Mutating a minibinder against a phage tail assembly chaperone

The target was the phage tail assembly chaperone protein, TAC.

Target sequence: MSKTNHGTTYVVVGDDKHELRLTLKAVKGIEARFGGLAPALHEVQKLSLGATAAVIAIGSGMSTKPKDIEALEEQIFDAGLGNVAPEVLPYLLSALNPAGKSDEEVEKEAAAGNE

Starting binder sequence: SDALARFDRVLDEFFRDGKATVRDQNIPQLEALAKMYRKMREKFKRKVEAAKERAESEEGRERLRRLKKVYDALEELLEEVYKVLKKRKEAAQ

A model of the two together, with the target as the first chain:
Amino acid sequence: MSKTNHGTTYVVVGDDKHELRLTLKAVKGIEARFGGLAPALHEVQKLSLGATAAVIAIGSGMSTKPKDIEALEEQIFDAGLGNVAPEVLPYLLSALNPAGKSDEEVEKEAAAGNE
Amino acid sequence: SDALARFDRVLDEFFRDGKATVRDQNIPQLEALAKMYRKMREKFKRKVEAAKERAESEEGRERLRRLKKVYDALEELLEEVYKVLKKRKEAAQ
């Protein structure tokens, strides 16, 4: 957990590109907001606009105040929830194993010729 | 493993809830789910192939197992989406 770039996922919402980082703070924030990682996965899979927005906000380190979540919800709605949620679910699945390498890190290492 | 048991349990819940979700959706929602599961399936197919090259250690074999489990479940979910979508489109004609 000391390396903050592990598990980084980029989620595009309209013209904005959000960097979701797999950090201890983000994981704890998601767990606190949803009551666990499984509930968060469940809500995003059901195409919950609010859950999708909250995960993006927490994962990217932006404000999670209700007004800011609502603004993000409107942006996700305009961009199409079916286009945004597919980028958020892999991030949450990566968070289930915070002690190991993220799926994104393994892909980067394979593509770059690194271990 | 407590972390390994948690992964398996959460993933099983994800697949079960996914199947239930599919059966409750209308045509536009099913098309959104199909797009989502296709994108995820492709990501995990590449992850599985990459992980096979490193499956020499116990850690590597476990990572491969987890990735395969996700991939297989996505395949099953996507098949369910297409099956339900076909029925809904036929009923709408």
């Amino acid at each position: 957990m000391s390396k903050t770039n592990h598990g980084t996922t980029y989620v595009v919402v309209g013209d904005d590109k959000h960097e979701l980082r797999l950090t201890l703070k983000a994981v704890k924030g998601i767990e606190a907001r949803f009551g666990g990682l499984a509930p968060a996965l469940h809500e995003v899979q059901k195409l919950s606009l609010g859950a999708t927005a909250a995960v993006i906000a927490i994962g990217s380190g932006m404000s999670t105040k209700p007004k800011d979540i609502e603004a993000l919800e409107e942006q996700i709605f305009d961009a199409g929830l079916g286009n945004v949620a597919p980028e958020v679910l892999p991030y949450l699945l990566s968070a289930l194993n915070p002690a190991g390498k993220s799926d994104e890190e393994v892909e980067k290492e394979a593509a770059a010729g690194n271990e | 493993s407590d972390a390994l048991a948690r992964f398996d349990r959460v993933l099983d819940e994800f697949f079960r809830d996914g199947k239930a979700t599919v059966r409750d959706q209308n045509i536009p929602q099913l098309e959104a789910l199909a797009k989502m599961y296709r994108k995820m399936r492709e990501k995990f197919k590449r992850k599985v192939e990459a992980a096979k090259e490193r499956a020499e250690s116990e850690e590597g074999r476990e990572r491969l197992r987890r990735l395969k489990k996700v991939y297989d479940a996505l395949e099953e979910l996507l098949e369910e989406v297409y099956k339900v979508l076909k029925k809904r489109k036929e009923a709408a004609q």

All structures and binding effects here are plausible estimates from computation, and none was measured.

Round 1 mutated the binder's lysine 47 to glutamine, in helix 2. The starting design had no reliable placement on the target, so the lysine had no assignable partners. The mutation was predicted to be neutral and was dropped. The placement stayed uncertain.

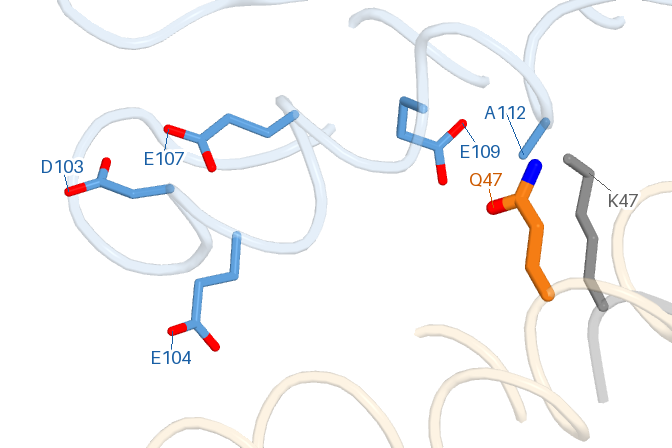
Lysine 47 to glutamine near target Asp103, Glu104 and Glu107, with the old side chain gray, the new one orange and target residues blue. The close-ups each come from a single predicted structure, whose polar contacts are dashed; a bond that most other predictions lack is treated as absent in the text.

Round 2 changed neighboring arginine 46 to leucine, again with no known contacts. The variant ranked about level with the start and was set aside. It too lacked a dependable pose.

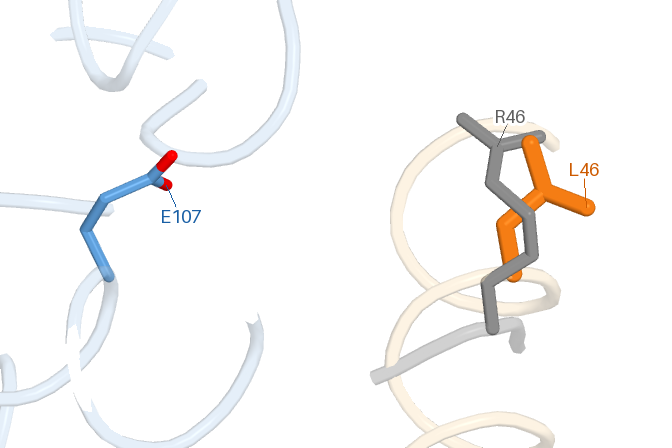
Arginine 46 to leucine, with target Glu107.

In round 3, glutamate 59 to alanine altered helix 3 of the still unplaced binder. This was predicted to strengthen binding and became the running best. A pose emerged with Ala59 against target Lys101, though that contact hardly explains the gain.

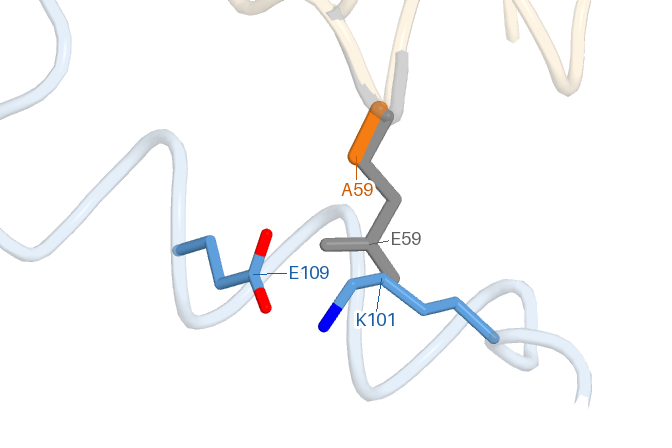
Glutamate 59 to alanine, with target Lys101 and Glu109 and the old binder superimposed on the new pose.

Round 4 combined alanine 32 to glutamine and lysine 35 to isoleucine in helix 2. Ala32 had grazed target Leu47, and Lys35 had hydrogen-bonded to target Asn83. The pair was predicted to be beneficial and was kept. Gln32 hydrogen-bonded to the backbone of target Gly82, and Ile35 rested against that glycine, whose lack of a side chain probably allowed a close approach. Binder Met36, Lys39 and Lys43 also gained contacts along that target helix. The round could not apportion credit between the mutations.

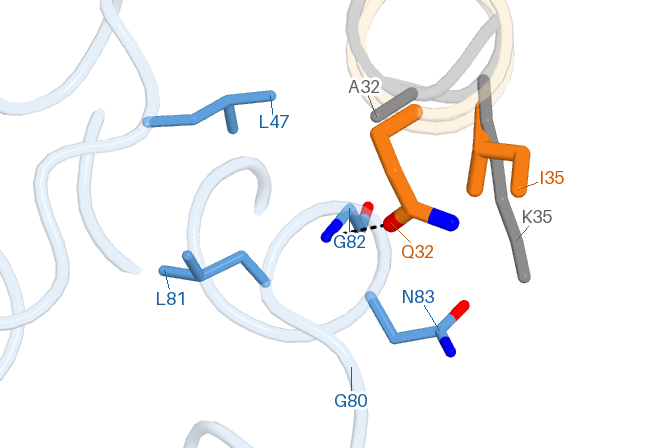
Alanine 32 to glutamine and lysine 35 to isoleucine, with target Leu47, Gly82 and Asn83.

Round 5 tried phenylalanine 14 to leucine with lysine 39 to aspartate. Phe14, in helix 1, had lain against target Leu41, Gln45 and Leu89, its backbone hydrogen-bonded to Gln45, while Lys39 had touched target Asn83 and Pro86. Predicted binding weakened greatly, and the pair was discarded. No reliable pose remained. Either the lost aromatic surface or the charge reversal could have been responsible.

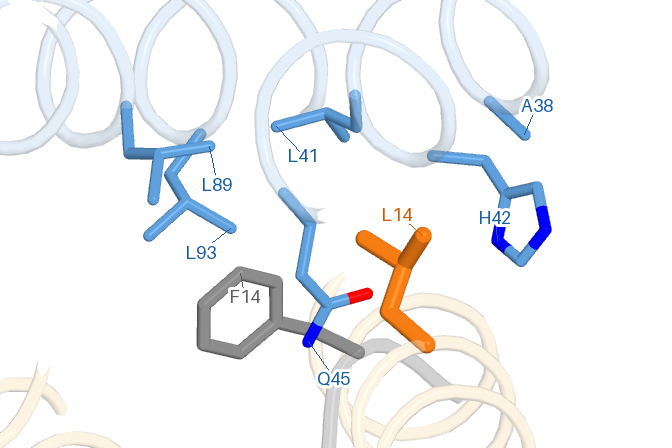
Phenylalanine 14 to leucine, with target Leu41, Gln45 and Leu89.

Round 6 changed leucine 11 to isoleucine, at a helix 1 position that only brushed target Leu93. The variant ranked far higher and became the running best. Ile11 brushed the same residue, so the contacts left the gain unexplained. The different branching may have improved the binder's internal packing.

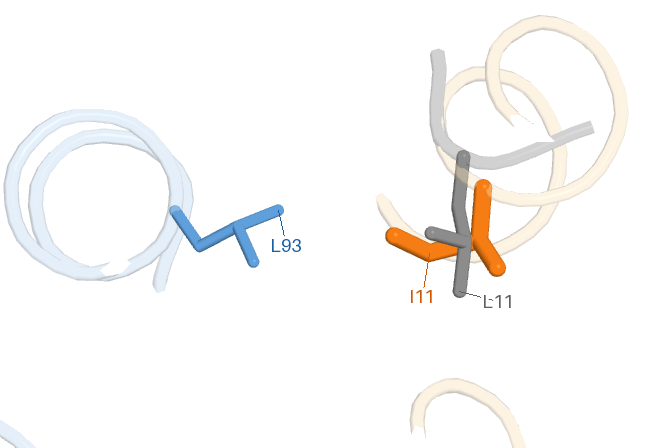
Leucine 11 to isoleucine, with target Leu93.

Round 7 paired methionine 36 to lysine with leucine 77 to tyrosine. Met36 had nestled among target Gln45, Ala85, Pro86 and Leu89, whereas Leu77, in helix 3, had scarcely reached Gln45. The combination was predicted to be strongly deleterious and was rejected. The pose became uncertain. A charge in that mostly nonpolar patch was the likelier cause, although the bulkier tyrosine could have contributed.

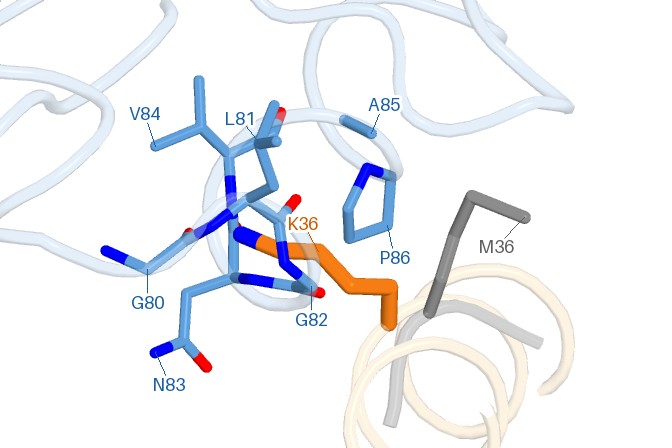
Methionine 36 to lysine superimposed on the earlier pose, with target Gly82, Ala85 and Pro86.

Round 8 introduced phenylalanine 14 to valine and aspartate 17 to glutamine. Phe14 had contacted target Gln45 through side chain and backbone, and Asp17 had hydrogen-bonded to target His42. These mutations were expected to hurt badly and were not kept. The binder again had no trustworthy placement. Both smaller replacements for Phe14 had fared poorly, suggesting that the ring mattered, but neither had been tested alone.

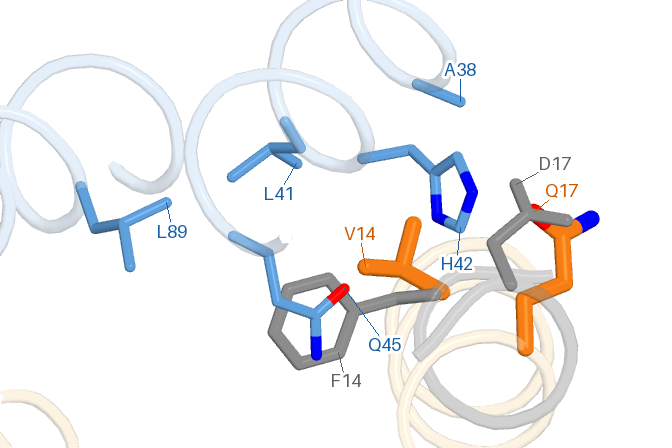
Phenylalanine 14 to valine and aspartate 17 to glutamine, with target Leu41, His42 and Gln45.

Round 9 mutated serine 57 to leucine, in a loop that skimmed target Ala110. The prediction was essentially unchanged, so serine stayed. Leu57 lay against target Ala110 and Gly113, near the end of the chain, where extra nonpolar contact apparently added little.

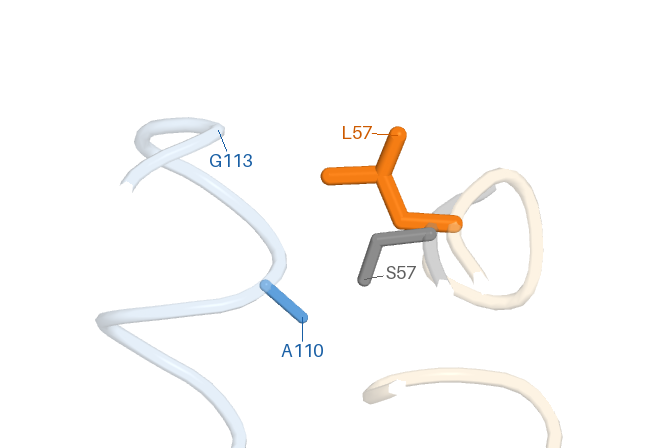
Serine 57 to leucine, with target Ala110 and Gly113.

In round 10, isoleucine 35 to histidine replaced a side chain resting on target Gly82. It ranked lower, and isoleucine was retained. His35 kept that contact and hydrogen-bonded to target Asn83, and binder Met36 and Arg63 gained contacts. However, binder Gln32 lost its hydrogen bond to Gly82, and Lys39 left Asn83. Histidine, like the original lysine, reached Asn83, but isoleucine seemed more compatible with the neighboring interactions.

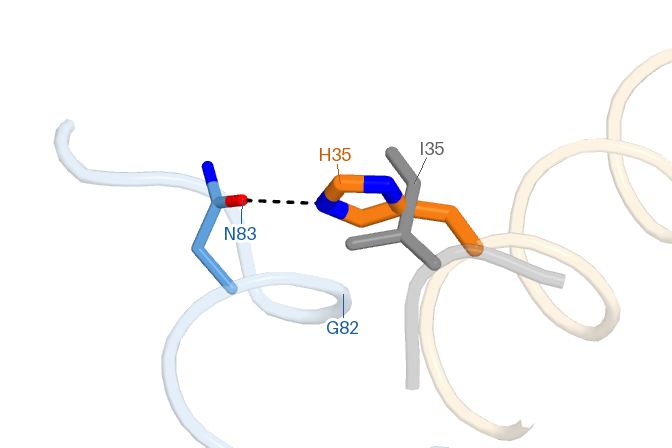
Isoleucine 35 to histidine, with target Gly82 and Asn83.

Round 11 combined threonine 21 to serine with glycine 60 to glutamine. Thr21, in helix 1, had leaned on target Lys46, and Gly60, in helix 3, had just reached target Ala110. The variant ranked far below the running best and was dropped. Neither new residue held a consistent target contact. Losing the threonine methyl or crowding the space beside the glycine might each have been costly.

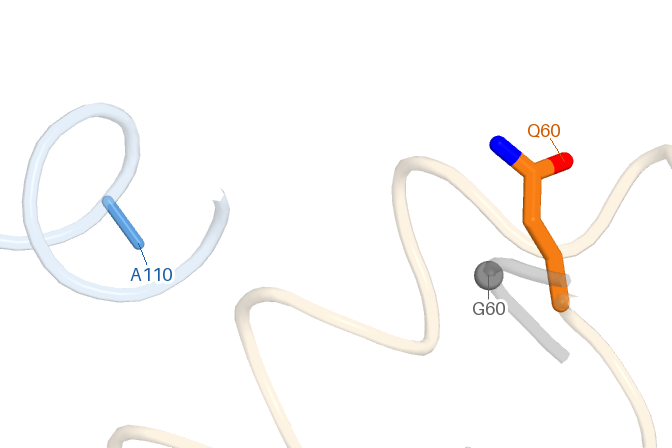
Glycine 60 to glutamine, with target Ala110.

Round 12 tested glutamine 32 to serine, shortening the side chain bonded to the backbone of target Gly82. This was predicted to weaken binding sharply, so glutamine stayed. Ser32 only grazed target Leu47 and Gly82, and new polar contacts from binder Gly18 and Arg63 did not compensate. Serine, like the original alanine, was probably too short to make the bond.

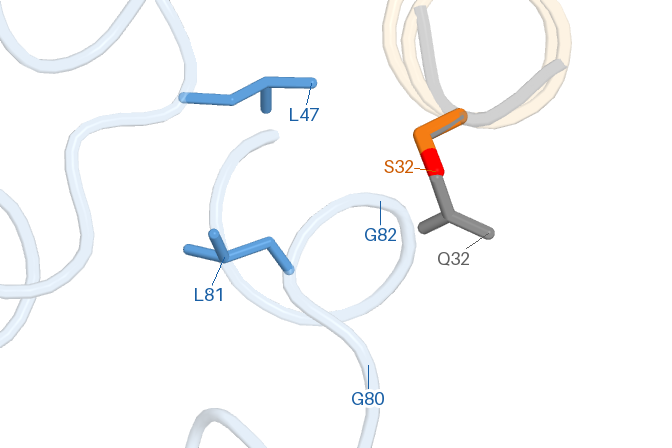
Glutamine 32 to serine, with target Leu47 and Gly82.

Round 13 changed tyrosine 37 to phenylalanine in helix 2. The tyrosine had both lain against and hydrogen-bonded to target Gln45. A large deleterious effect was predicted, and the mutation was rejected. The pose was no longer dependable. Since only the hydroxyl had been removed, its hydrogen bond was probably an important anchor.

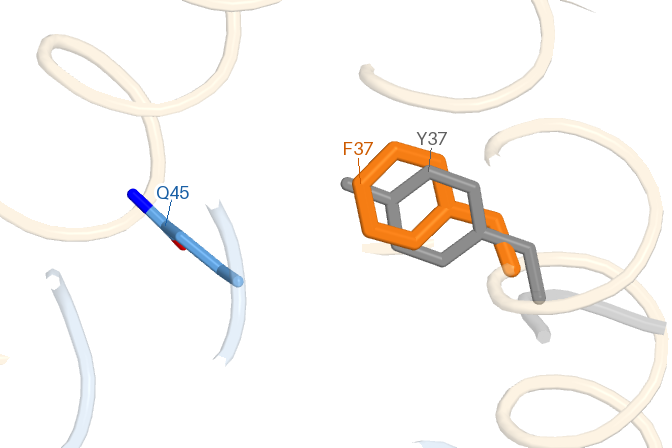
Tyrosine 37 to phenylalanine, with target Gln45.

Round 14 made two mutations, phenylalanine 44 to valine and arginine 63 to valine. Phe44, in helix 2, had covered target Pro90 and Leu93. Arg63, in helix 3, had contacted target Asp103, Val106 and Glu107, with a hydrogen bond to the Asp103 backbone and a salt bridge to Glu107. The pair ranked much lower and was abandoned. No convincing placement survived. Valine could offer neither the ring's broad surface nor arginine's charge, so either loss was a candidate.

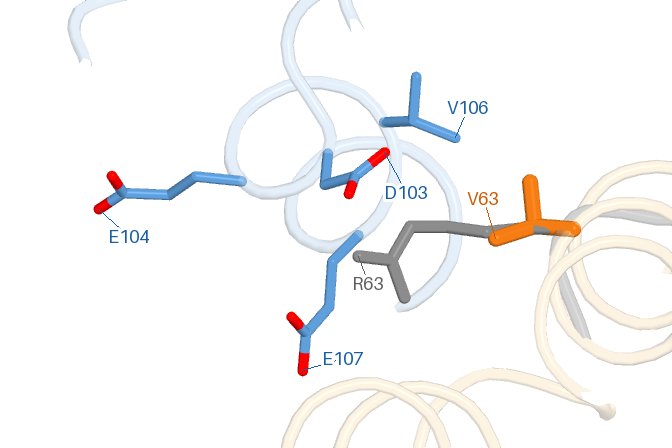
Arginine 63 to valine superimposed on the earlier pose, with target Asp103, Val106 and Glu107.

Round 15 paired leucine 33 to lysine with arginine 63 to asparagine. Leu33, in helix 2, had touched target Leu47, and Arg63 had engaged target Asp103, Val106 and Glu107. Together they were expected to help, and the variant became the running best. Lys33 lay along target Gln45, Asn63 kept only the Val106 contact, and binder Gln25 gained a hydrogen bond to the backbone of target Lys46. Neither mutation could be credited alone. The arginine's salt bridge appeared dispensable here, which shifted suspicion for round 14 toward the loss of Phe44.

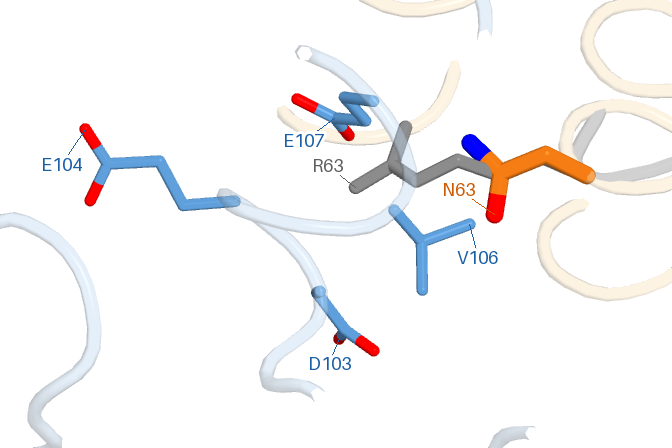
Arginine 63 to asparagine, with target Asp103, Val106 and Glu107.

Round 16 mutated arginine 66 to phenylalanine, where helix 3 lightly touched target Asn97, Pro98 and Val106. The mutation was predicted to be deleterious and was not carried forward. Phe66 settled against target Ser94, Leu96 and Asn97, and the pose shifted. Binder Leu4, Ile11 and Phe14 gained nonpolar contacts, but Arg6 left target Glu31 and Leu96, and Asp17 lost its bond to target His42. Accommodating the ring apparently cost more than it returned.

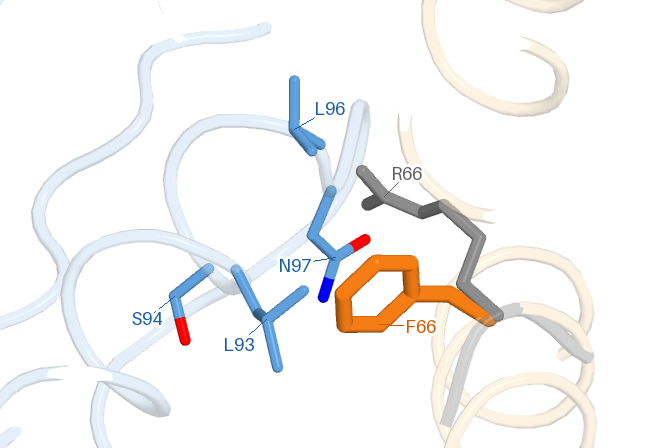
Arginine 66 to phenylalanine, with target Ser94, Leu96 and Asn97 and the old binder superimposed on the new pose.

Round 17 tried glutamate 62 to isoleucine and glutamate 90 to alanine, both in helix 3 and without lasting target contacts. The pair was predicted to be neutral and was left out. The new residues also stayed clear of the target. Binder Arg6 lost its contacts with target Glu31 and Leu96, which suggested that these were not critical.

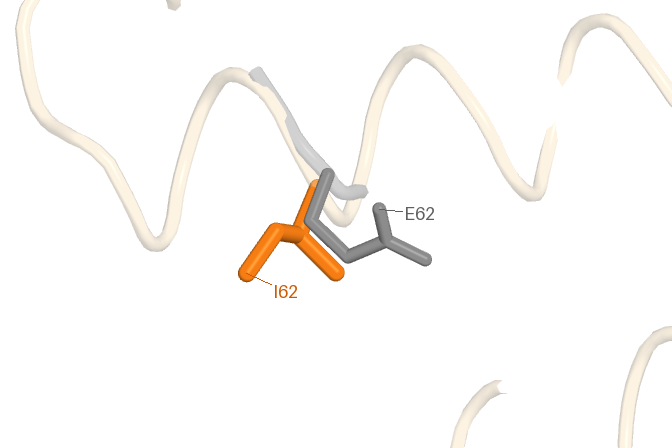
Glutamate 62 to isoleucine, with no target residue close enough to be drawn.

Round 18 changed lysine 39 to tyrosine, at the position beside target Asn83 and Pro86. Predicted binding fell steeply, and lysine was kept. The binder could not be placed reliably. With the aspartate variant in round 5, this suggested that the site suited a long, flexible, positive side chain, perhaps because acidic target Glu87 lay nearby.

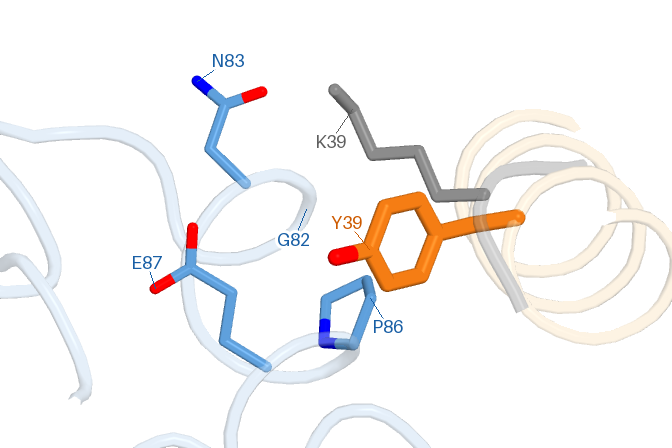
Lysine 39 to tyrosine, with target Asn83, Pro86 and Glu87.

The best design overall came from round 15, ranked far above the start and had a confidently predicted interface. It carried Ile11, Gln32, Lys33, Ile35, Ala59 and Asn63.

Final binder sequence: SDALARFDRVIDEFFRDGKATVRDQNIPQLEQKAIMYRKMREKFKRKVEAAKERAESEAGRENLRRLKKVYDALEELLEEVYKVLKKRKEAAQ

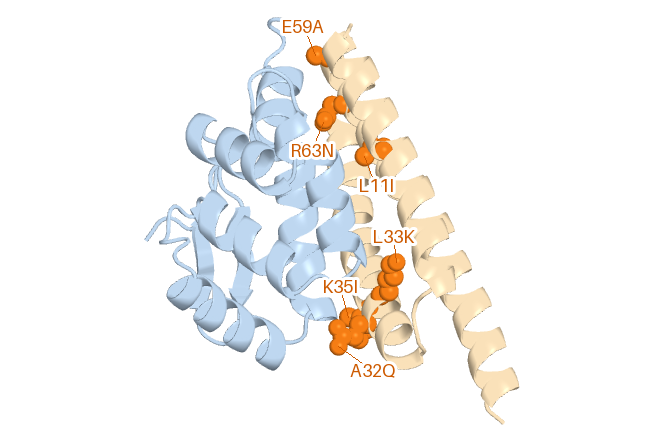
The final complex, with the target pale blue, the binder pale orange and side chains differing from the start as orange spheres.

Against this target, the predictions favor a nonpolar center held by well-placed hydrogen bonds. Binder Met36, Met40 and Phe44 covered the target stretch from Ala85 to Leu93, while Phe7 and Val10 met target Leu96. Phe14, Lys33 and Tyr37 gathered around target Gln45, and Asp17 bonded to target His42. Single mutations most clearly supported tyrosine with its hydroxyl at binder position 37, a glutamine long enough to reach the target Gly82 backbone at 32, lysine at 39, and isoleucine at 11 and 35. Paired mutations argued more tentatively for keeping rings at 14 and 44 and an uncharged side chain at 36. The predictions disfavor shortening these anchors, placing aromatic rings at 39 or 66, and adding a contact at the expense of established ones.